# A nanobody against a bacterial CoA-binding protein

The target is a CoA-binding protein, or one domain of it, from the Bacteroidota/Chlorobiota group.

Target sequence: MDLKSIFEKNKNIAVVGFSDKSYRDSFNIARYLKSKGFNVFGVNPRLKGMNIEGIQCYEKLEDIPEDIHIVNVFRNPECLVDLVNEVSKLKKKPNVIWTQLEVINPEAKKIAEERDFIYIENKCIFVEHRNISLN

Starting nanobody: QVQLVESGGGLVQPRGSLRLSCAASGFTLLLFTVSWYRQAPGKEREMVSTINAFDDSINYSDSVKGRFTISRDNAKNTVYLHMNSLKPEDTAVYYCNARLFRRNPWGQGTQVTVSS

This is the structural model for those sequences.
Amino acid sequence: MDLKSIFEKNKNIAVVGFSDKSYRDSFNIARYLKSKGFNVFGVNPRLKGMNIEGIQCYEKLEDIPEDIHIVNVFRNPECLVDLVNEVSKLKKKPNVIWTQLEVINPEAKKIAEERDFIYIENKCIFVEHRNISLN
Amino acid sequence: QVQLVESGGGLVQPRGSLRLSCAASGFTLLLFTVSWYRQAPGKEREMVSTINAFDDSINYSDSVKGRFTISRDNAKNTVYLHMNSLKPEDTAVYYCNARLFRRNPWGQGTQVTVSS
């Protein structure tokens, strides 16, 4: 899997489980991605309609008015099958489903791969992006 | 096998300069928010300077602003604290801390003593 190519081709990122708390990984990583030229959208029902540090927030993925390329997931692993089903129903399917550290669900991975999603599991998108930039 | 090692402490005269090093092994220090702390005898450990992993922002405590500079050398996997215009009140054990998510290693500290 060529992560450099994924980042070059896929600029619209939805952060599922985005937080407005500055001590949370989903807040800091979303801001990092925005600072690196990605178009970043927050998905969290509790933040619907808010703009947090330049990141527009939505209740659901389907509410985002832009095509989404990467779905970056900070949600509880038990929610992942439902999330993959939700992503599958979007009018324009994202290329990539990317779960953060400790967000692991073998059933969701199997379903996503059967549906031809690029499924990146248990990796920190910040770490992977930063490592490419170092070289 | 994750380790932070501070070095560069010692005895220095007032208005002198010193460079502390924090070298990491077993992990990539650039990915971490790195902070220098210090603890003088009988006092609480206090933050001196920090460099944020996510946005590269640098912060200093008011007591060291304009005198201390934090810097990073990615090729050497090392963070420095350049200390200038040292005062007796800078006398402390200086600690390096790195933080990424649940990872929070500390060094064992290096003594800085500013004599009069």
């Amino acid at each position: 899997m060529d992560l450099k190519s994924i980042f070059e081709k896929n600029k619209n990122i939805a952060v599922v489980g985005f937080s407005d708390k500055s001590y949370r990984d989903s807040f800091n990583i979303a801001r990092y991605l925005k600072s690196k030229g990605f178009n970043v959208f927050g998905v969290n029902p509790r933040l619907k309609g808010m703009n947090i540090e330049g990141i527009q927030c939505y209740e659901k993925l389907e509410d985002i008015p832009e095509d989404i390329h990467i779905v970056n997931v900070f949600r509880n692993p038990e929610c992942l099958v439902d999330l993959v089903n939700e992503v599958s129903k979007l009018k324009k399917k994202p290329n990539v489903i990317w779960t953060q550290l400790e967000v692991i669900n073998p059933e969701a991975k199997k379903i996503a791969e059967e549906r031809d999603f690029i499924y990146i599991e248990n990796k920190c998108i910040f770490v992977e992006h930063r490592n490419i930039s170092l070289n | 096998q994750v380790q932070l090692v501070e070095s560069g402490g010692g005895l220095v005269q007032p208005r002198g300069s010193l460079r502390l090093s924090c070298a990491a092994s077993g992990f990539t220090l650039l990915l971490f928010t790195v902070s220098w702390y210090r603890q003088a005898p009988g006092k609480e450990r206090e933050m001196v300077s920090t460099i944020n992993a996510f946005d590269d922002s640098i912060n200093y405590s008011d007591s060291v602003k304009g005198r201390f500079t934090i810097s990073r050398d990615n090729a050497k996997n090392t963070v420095y604290l350049h200390m200038n215009s040292l005062k007796p009140e800078d006398t402390a054990v200086y600690y390096c801390n790195a933080r990424l998510f649940r990872r929070n290693p500390w060094g064992q500290g290096t003594q800085v003593t500013v004599s009069s």

The site comprises the target's helical residues D25, N28, I29, Y32, F126, V127, R130, N131 and L134, and loop residues Y23, F74, Q100, L101, E102 and C124. Numbering is sequential along each chain, not by antibody convention. All structures and outcomes here are computed; none is measured. Each step mutates the parent, the best binder so far.

## Contacts across the three CDRs

Problem 1. Should we worry that F54W might wreck binding?

Solution. Yes, predicted binding is far worse. The binder's F54, in CDR2, rests against target N28, I29 and F126. The variant has no reliable placement, so its contacts cannot explain the loss.

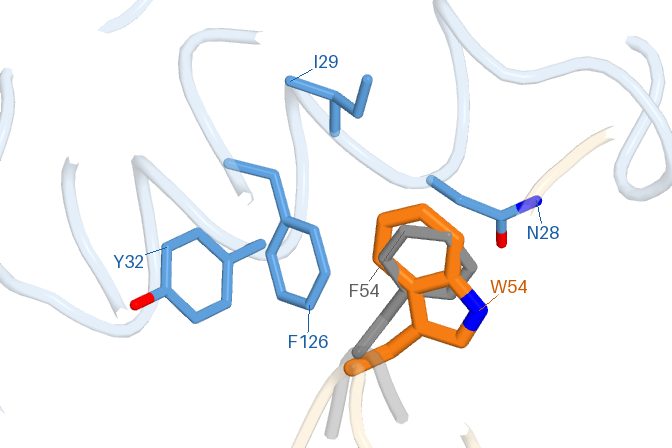
F54W near target N28, I29 and F126, with the old side chain gray, the new one orange and target residues blue. The close-ups each come from a single predicted structure, whose polar contacts are dashed; only those that persist from model to model count as bonds in the text.

Problem 2. Does the L31Y, R102K variant outperform the parent?

Solution. Yes, it is predicted to, and becomes the parent. In CDR1, Y31 keeps leucine's contacts with target V127 and R130 and reaches target N131, adding a hydrogen bond that leucine's side chain cannot make. In CDR3, K102 preserves the salt bridge to target E102 and also packs against it. Either mutation could be responsible.

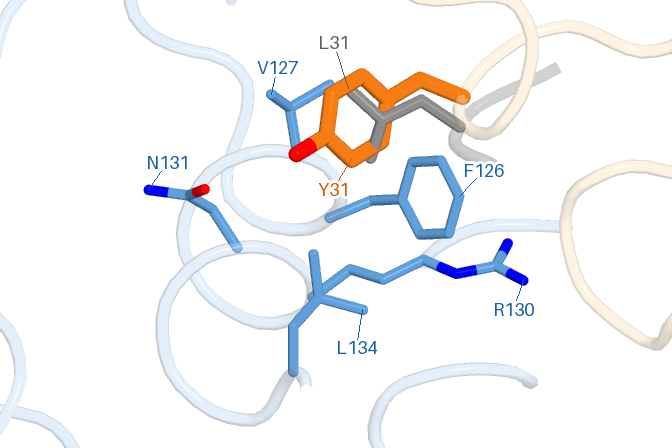
L31Y near target V127, R130 and N131.

Problem 3. True or false: with F101M, the binder no longer binds as well as the parent.

Solution. False; predicted binding improves, and M101 is carried forward. This CDR3 residue keeps target D25 and L101, gives up I29, Q100 and C124, and gains F74 and a backbone hydrogen bond to D25. Flexible methionine may let the loop settle better than a rigid ring does.

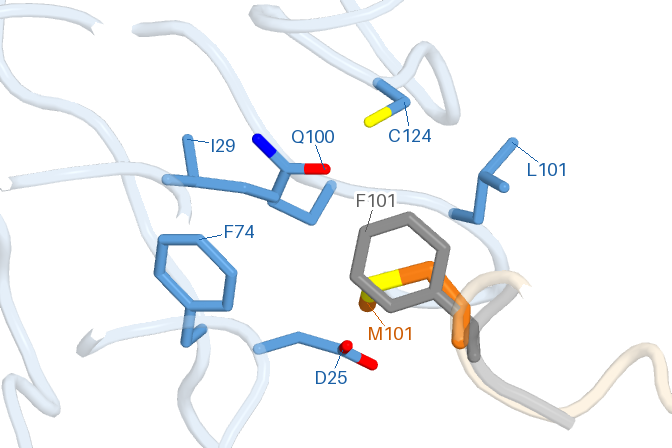
F101M among target D25, I29, F74 and L101.

Problem 4. How would a binder carrying Y31N, D56N and M101G fare?

Solution. Likely worse than the parent. Binder N31 touches only target V127, neutral N56 in CDR2 loses the salt bridge to target R130, and G101 retains only its backbone bond to target D25. Any of these losses could matter.

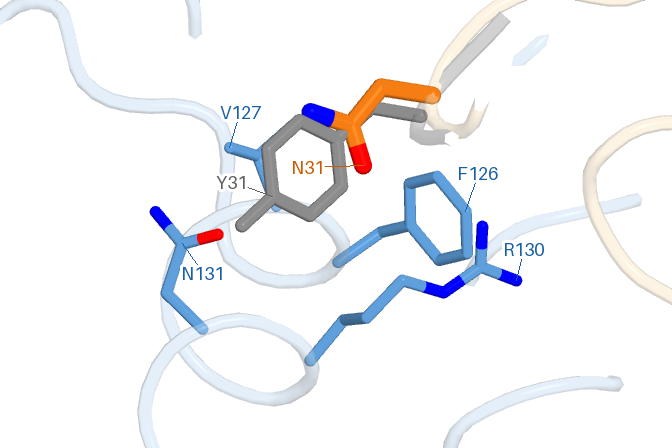
Y31N near target V127, R130 and N131.

Problem 5. Do L30E, Y31N and F54I enhance binding?

Solution. No, predicted binding falls sharply. In CDR1, E30 forms a salt bridge with target R130 but loses leucine's contact with target L134, while the bridge from binder D56 disappears. Binder N31 again touches only target V127, and I54 trades target I29 for Y32. The new charge pair does not rescue this combination.

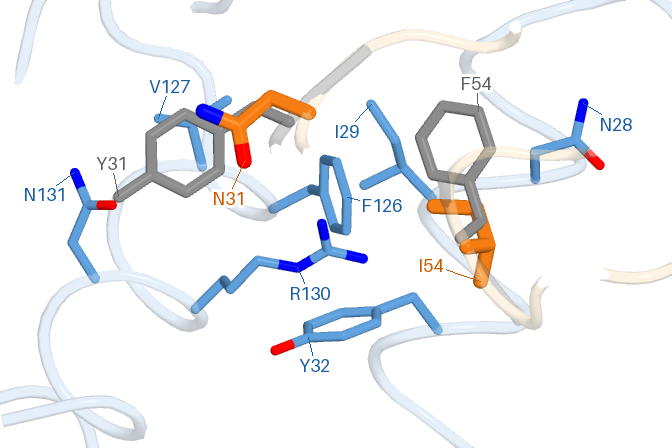
F54I and Y31N near target I29, Y32, V127 and R130.

## CDR2 and its neighbours

Problem 6. If the binder carried F54W and L100I, would binding strengthen?

Solution. No, it is expected to weaken greatly. The parent's L100, in CDR3, only grazes target C124, F126 and V127. No dependable complex emerges, leaving the cause open.

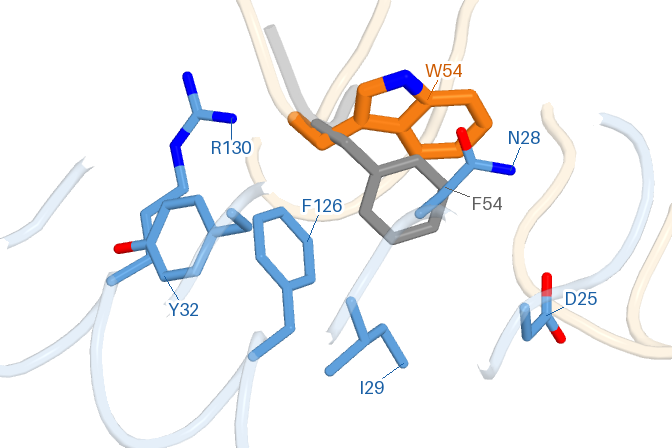
F54W near target N28, I29 and F126.

Problem 7. Is there reason to fear that A53F, F54L and D56Q harm binding?

Solution. Yes, the prediction is far worse, with no trustworthy pose. Binder A53 lies against target F126, its backbone bonded to target R130, so a large ring might crowd that spot. But the ring at 54 and the charge at 56 vanish too.

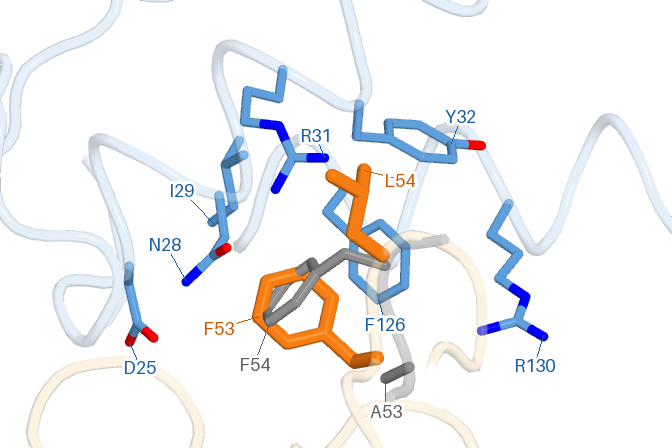
F54L and A53F near target I29, F126 and R130.

Problem 8. Does the F54L, L100F variant bind better than the parent?

Solution. No, it is predicted to do far worse, and its position is uncertain. Both variants with leucine at binder position 54 fare badly, but neither tests it alone.

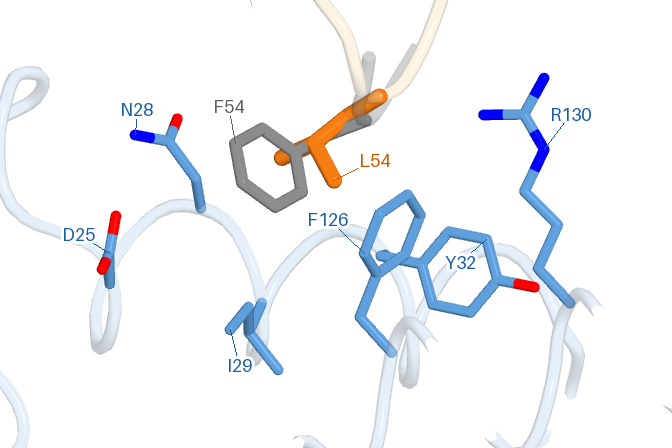
F54L near target N28, I29 and F126.

Problem 9. True or false: A53P and F54V make the binder bind less well.

Solution. False; predicted binding is about equal, and the parent stays. Binder P53 keeps alanine's contacts, while V54 trades target I29 for Y32. Salt bridges from binder D56 and K102 are lost, perhaps offset by gains that include binder Y31 touching target F126 and R99, in CDR3, hydrogen-bonding to the target Y23 backbone.

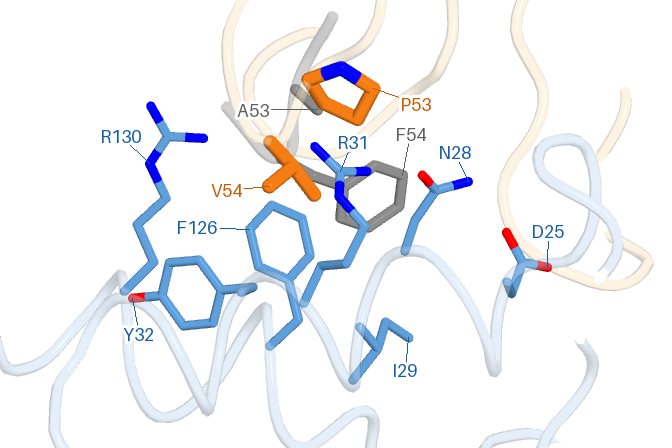
F54V and A53P near target N28, Y32, F126 and R130.

## The target helices

Problem 10. How would Y31G fare against the parent?

Solution. Likely far worse, with no credible pose. Glycine removes the side chain that meets target V127, R130 and N131 and loosens the backbone. This single mutation suggests that binder position 31 helps anchor the interface.

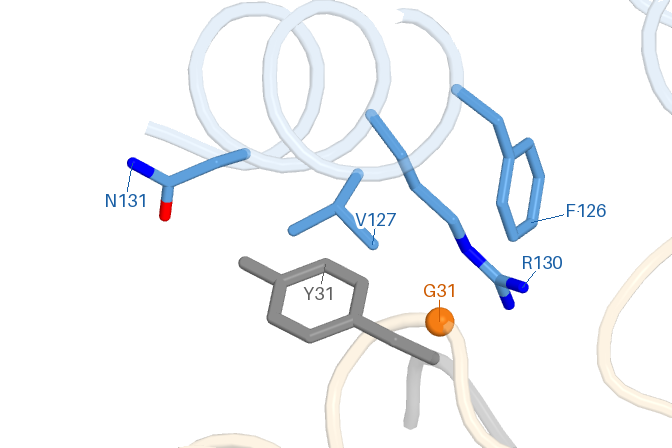
Y31G near target V127, R130 and N131.

Problem 11. Does F54W alone enhance binding in the current parent?

Solution. No, it reduces predicted binding. Binder W54 now has a defined place against target N28, I29 and F126, just as phenylalanine does. These contacts do not explain the decline.

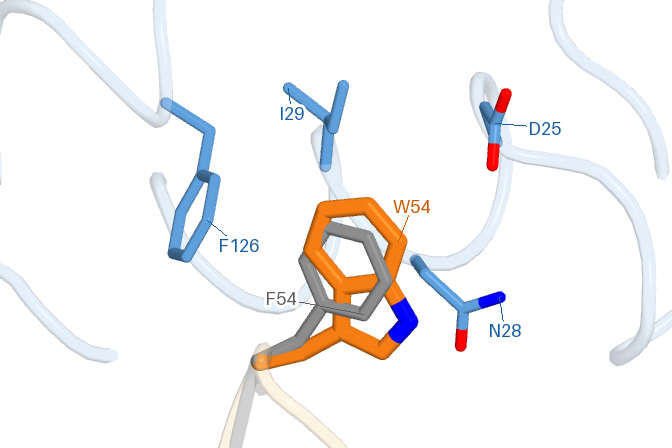
F54W near target N28, I29 and F126.

Problem 12. Would N52E, F54Y and M101G strengthen binding?

Solution. No, modelled binding weakens. Binder position 52, in CDR2, makes no stable contact either way. Y54 adds a hydrogen bond to target D25, but G101 gives up packing against target D25, F74 and L101, which may cost more.

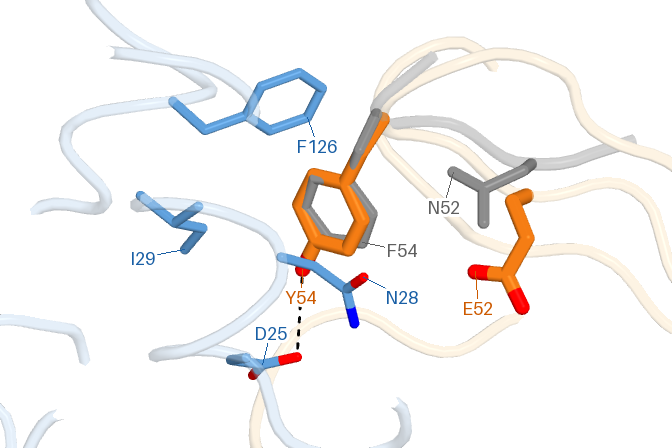
F54Y and N52E near target D25, N28, I29 and F126.

Problem 13. Should we worry about combining L29I, A53P and F54W?

Solution. No, predicted binding improves, giving a new parent. Binder position 29, in CDR1, has no lasting target contact, and P53 and W54 keep their predecessors' partners. Binder Y31 gains target F126 but leaves N131, and binder R99 engages target Y23 and D25. Since W54 alone hurts, proline or isoleucine may shape the loops to accommodate it, though no variant separates their roles.

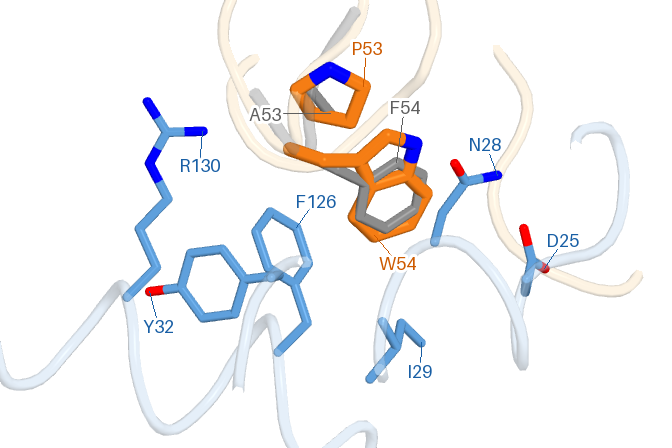
F54W and A53P near target N28, I29, F126 and R130.

## CDR1 and its partner loops

Problem 14. Does the Y31F, R99N variant outperform the parent?

Solution. No, it is predicted to fall far short, without a convincing pose. Binder position 31 loses its hydroxyl, and neutral N99 cannot replace arginine's salt bridge to target D25. Their effects cannot be separated.

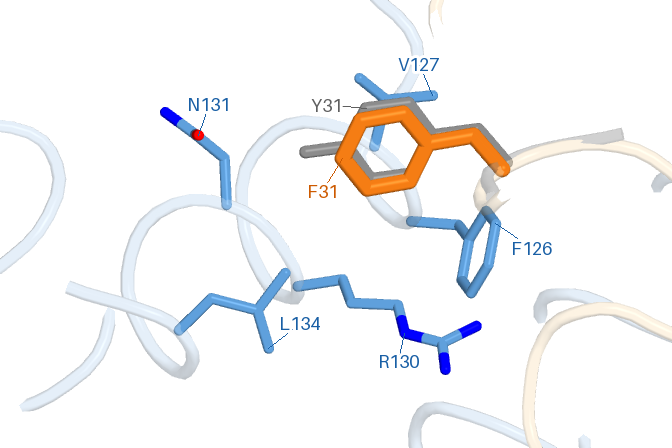
Y31F, with the variant overlaid on the parent's pose, near target F126, V127 and R130.

Problem 15. True or false: Y31I and R99K leave the binder binding less well.

Solution. True, predicted binding is far poorer and the placement unresolved. Keeping a positive charge at binder position 99 is not enough here. The cause could be the missing tyrosine ring, the loss of arginine's reach to target Y23 and D25, or both.

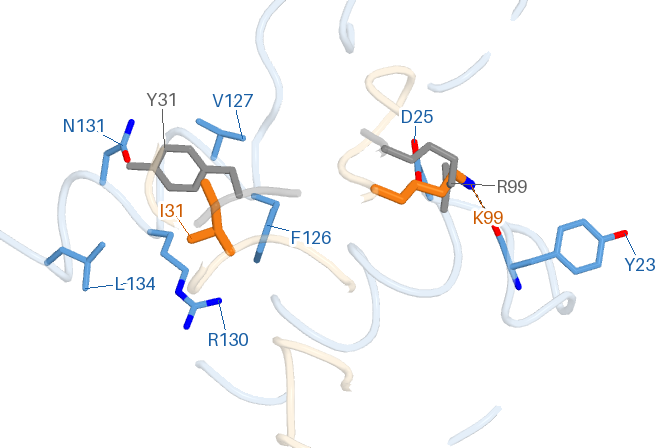
Y31I and R99K near target Y23, D25, F126 and R130.

Problem 16. How would a binder with L30G and W54F fare?

Solution. Likely worse. Binder F54 keeps tryptophan's partners, but G30 exchanges packing on target R130 for a backbone hydrogen bond, and binder D56 loses its bridge to that arginine. Weaker support around R130 is plausible, though the smaller ring may contribute.

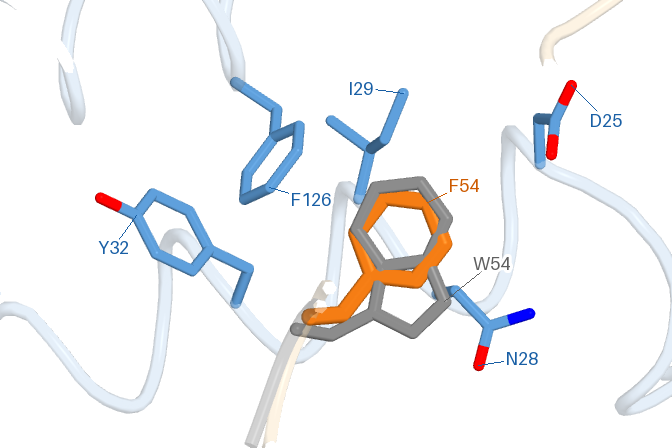
W54F near target N28, I29 and F126.

Problem 17. Does Y31M enhance binding?

Solution. No, predicted binding declines. Binder M31 keeps target F126, V127 and R130 and adds N131, while binder M101 loses target Q100. Tyrosine's flat, rigid ring may fit this helix better than a flexible chain.

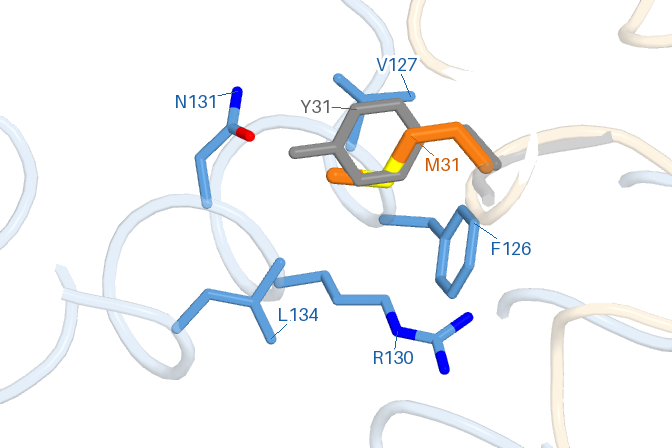
Y31M near target F126, V127, R130 and N131.

## What the target wants

The best design comes from step 13. It carries L29I, L31Y, A53P, F54W, F101M and R102K, and is predicted to bind far better than the starting nanobody.

Final sequence: QVQLVESGGGLVQPRGSLRLSCAASGFTILYFTVSWYRQAPGKEREMVSTINPWDDSINYSDSVKGRFTISRDNAKNTVYLHMNSLKPEDTAVYYCNARLMKRNPWGQGTQVTVSS

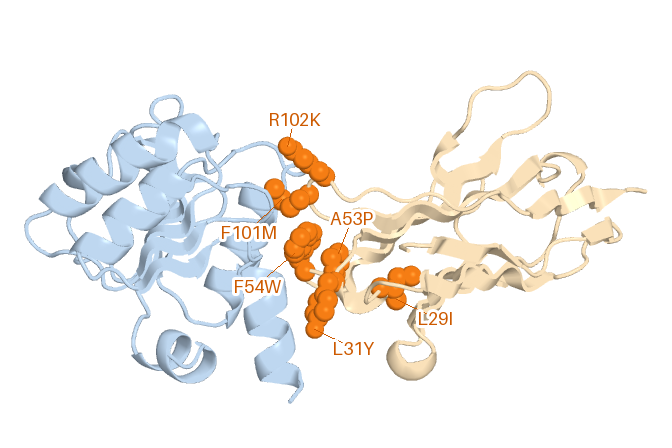
The final complex, with the target pale blue, the binder pale orange and side chains that differ from the start as orange spheres.

The predictions favor tyrosine at binder position 31, against target F126, V127 and R130, and methionine over phenylalanine at 101, against target D25, F74 and L101. Position 54 offers a hydrophobic side chain to target N28, I29 and F126, with tryptophan favored only alongside binder P53 and I29.

Around these, the favored design places L30 and the acidic D56 against target R130, R99 against target Y23 and D25, and K102 beside target E102. These roles are less certain, since none is tested alone.

The predictions argue against replacing binder Y31, putting glycine at 30 or 101, and introducing leucine or an unaccompanied tryptophan at 54, although the evidence on glycine at those two positions and on leucine comes only from combined mutations.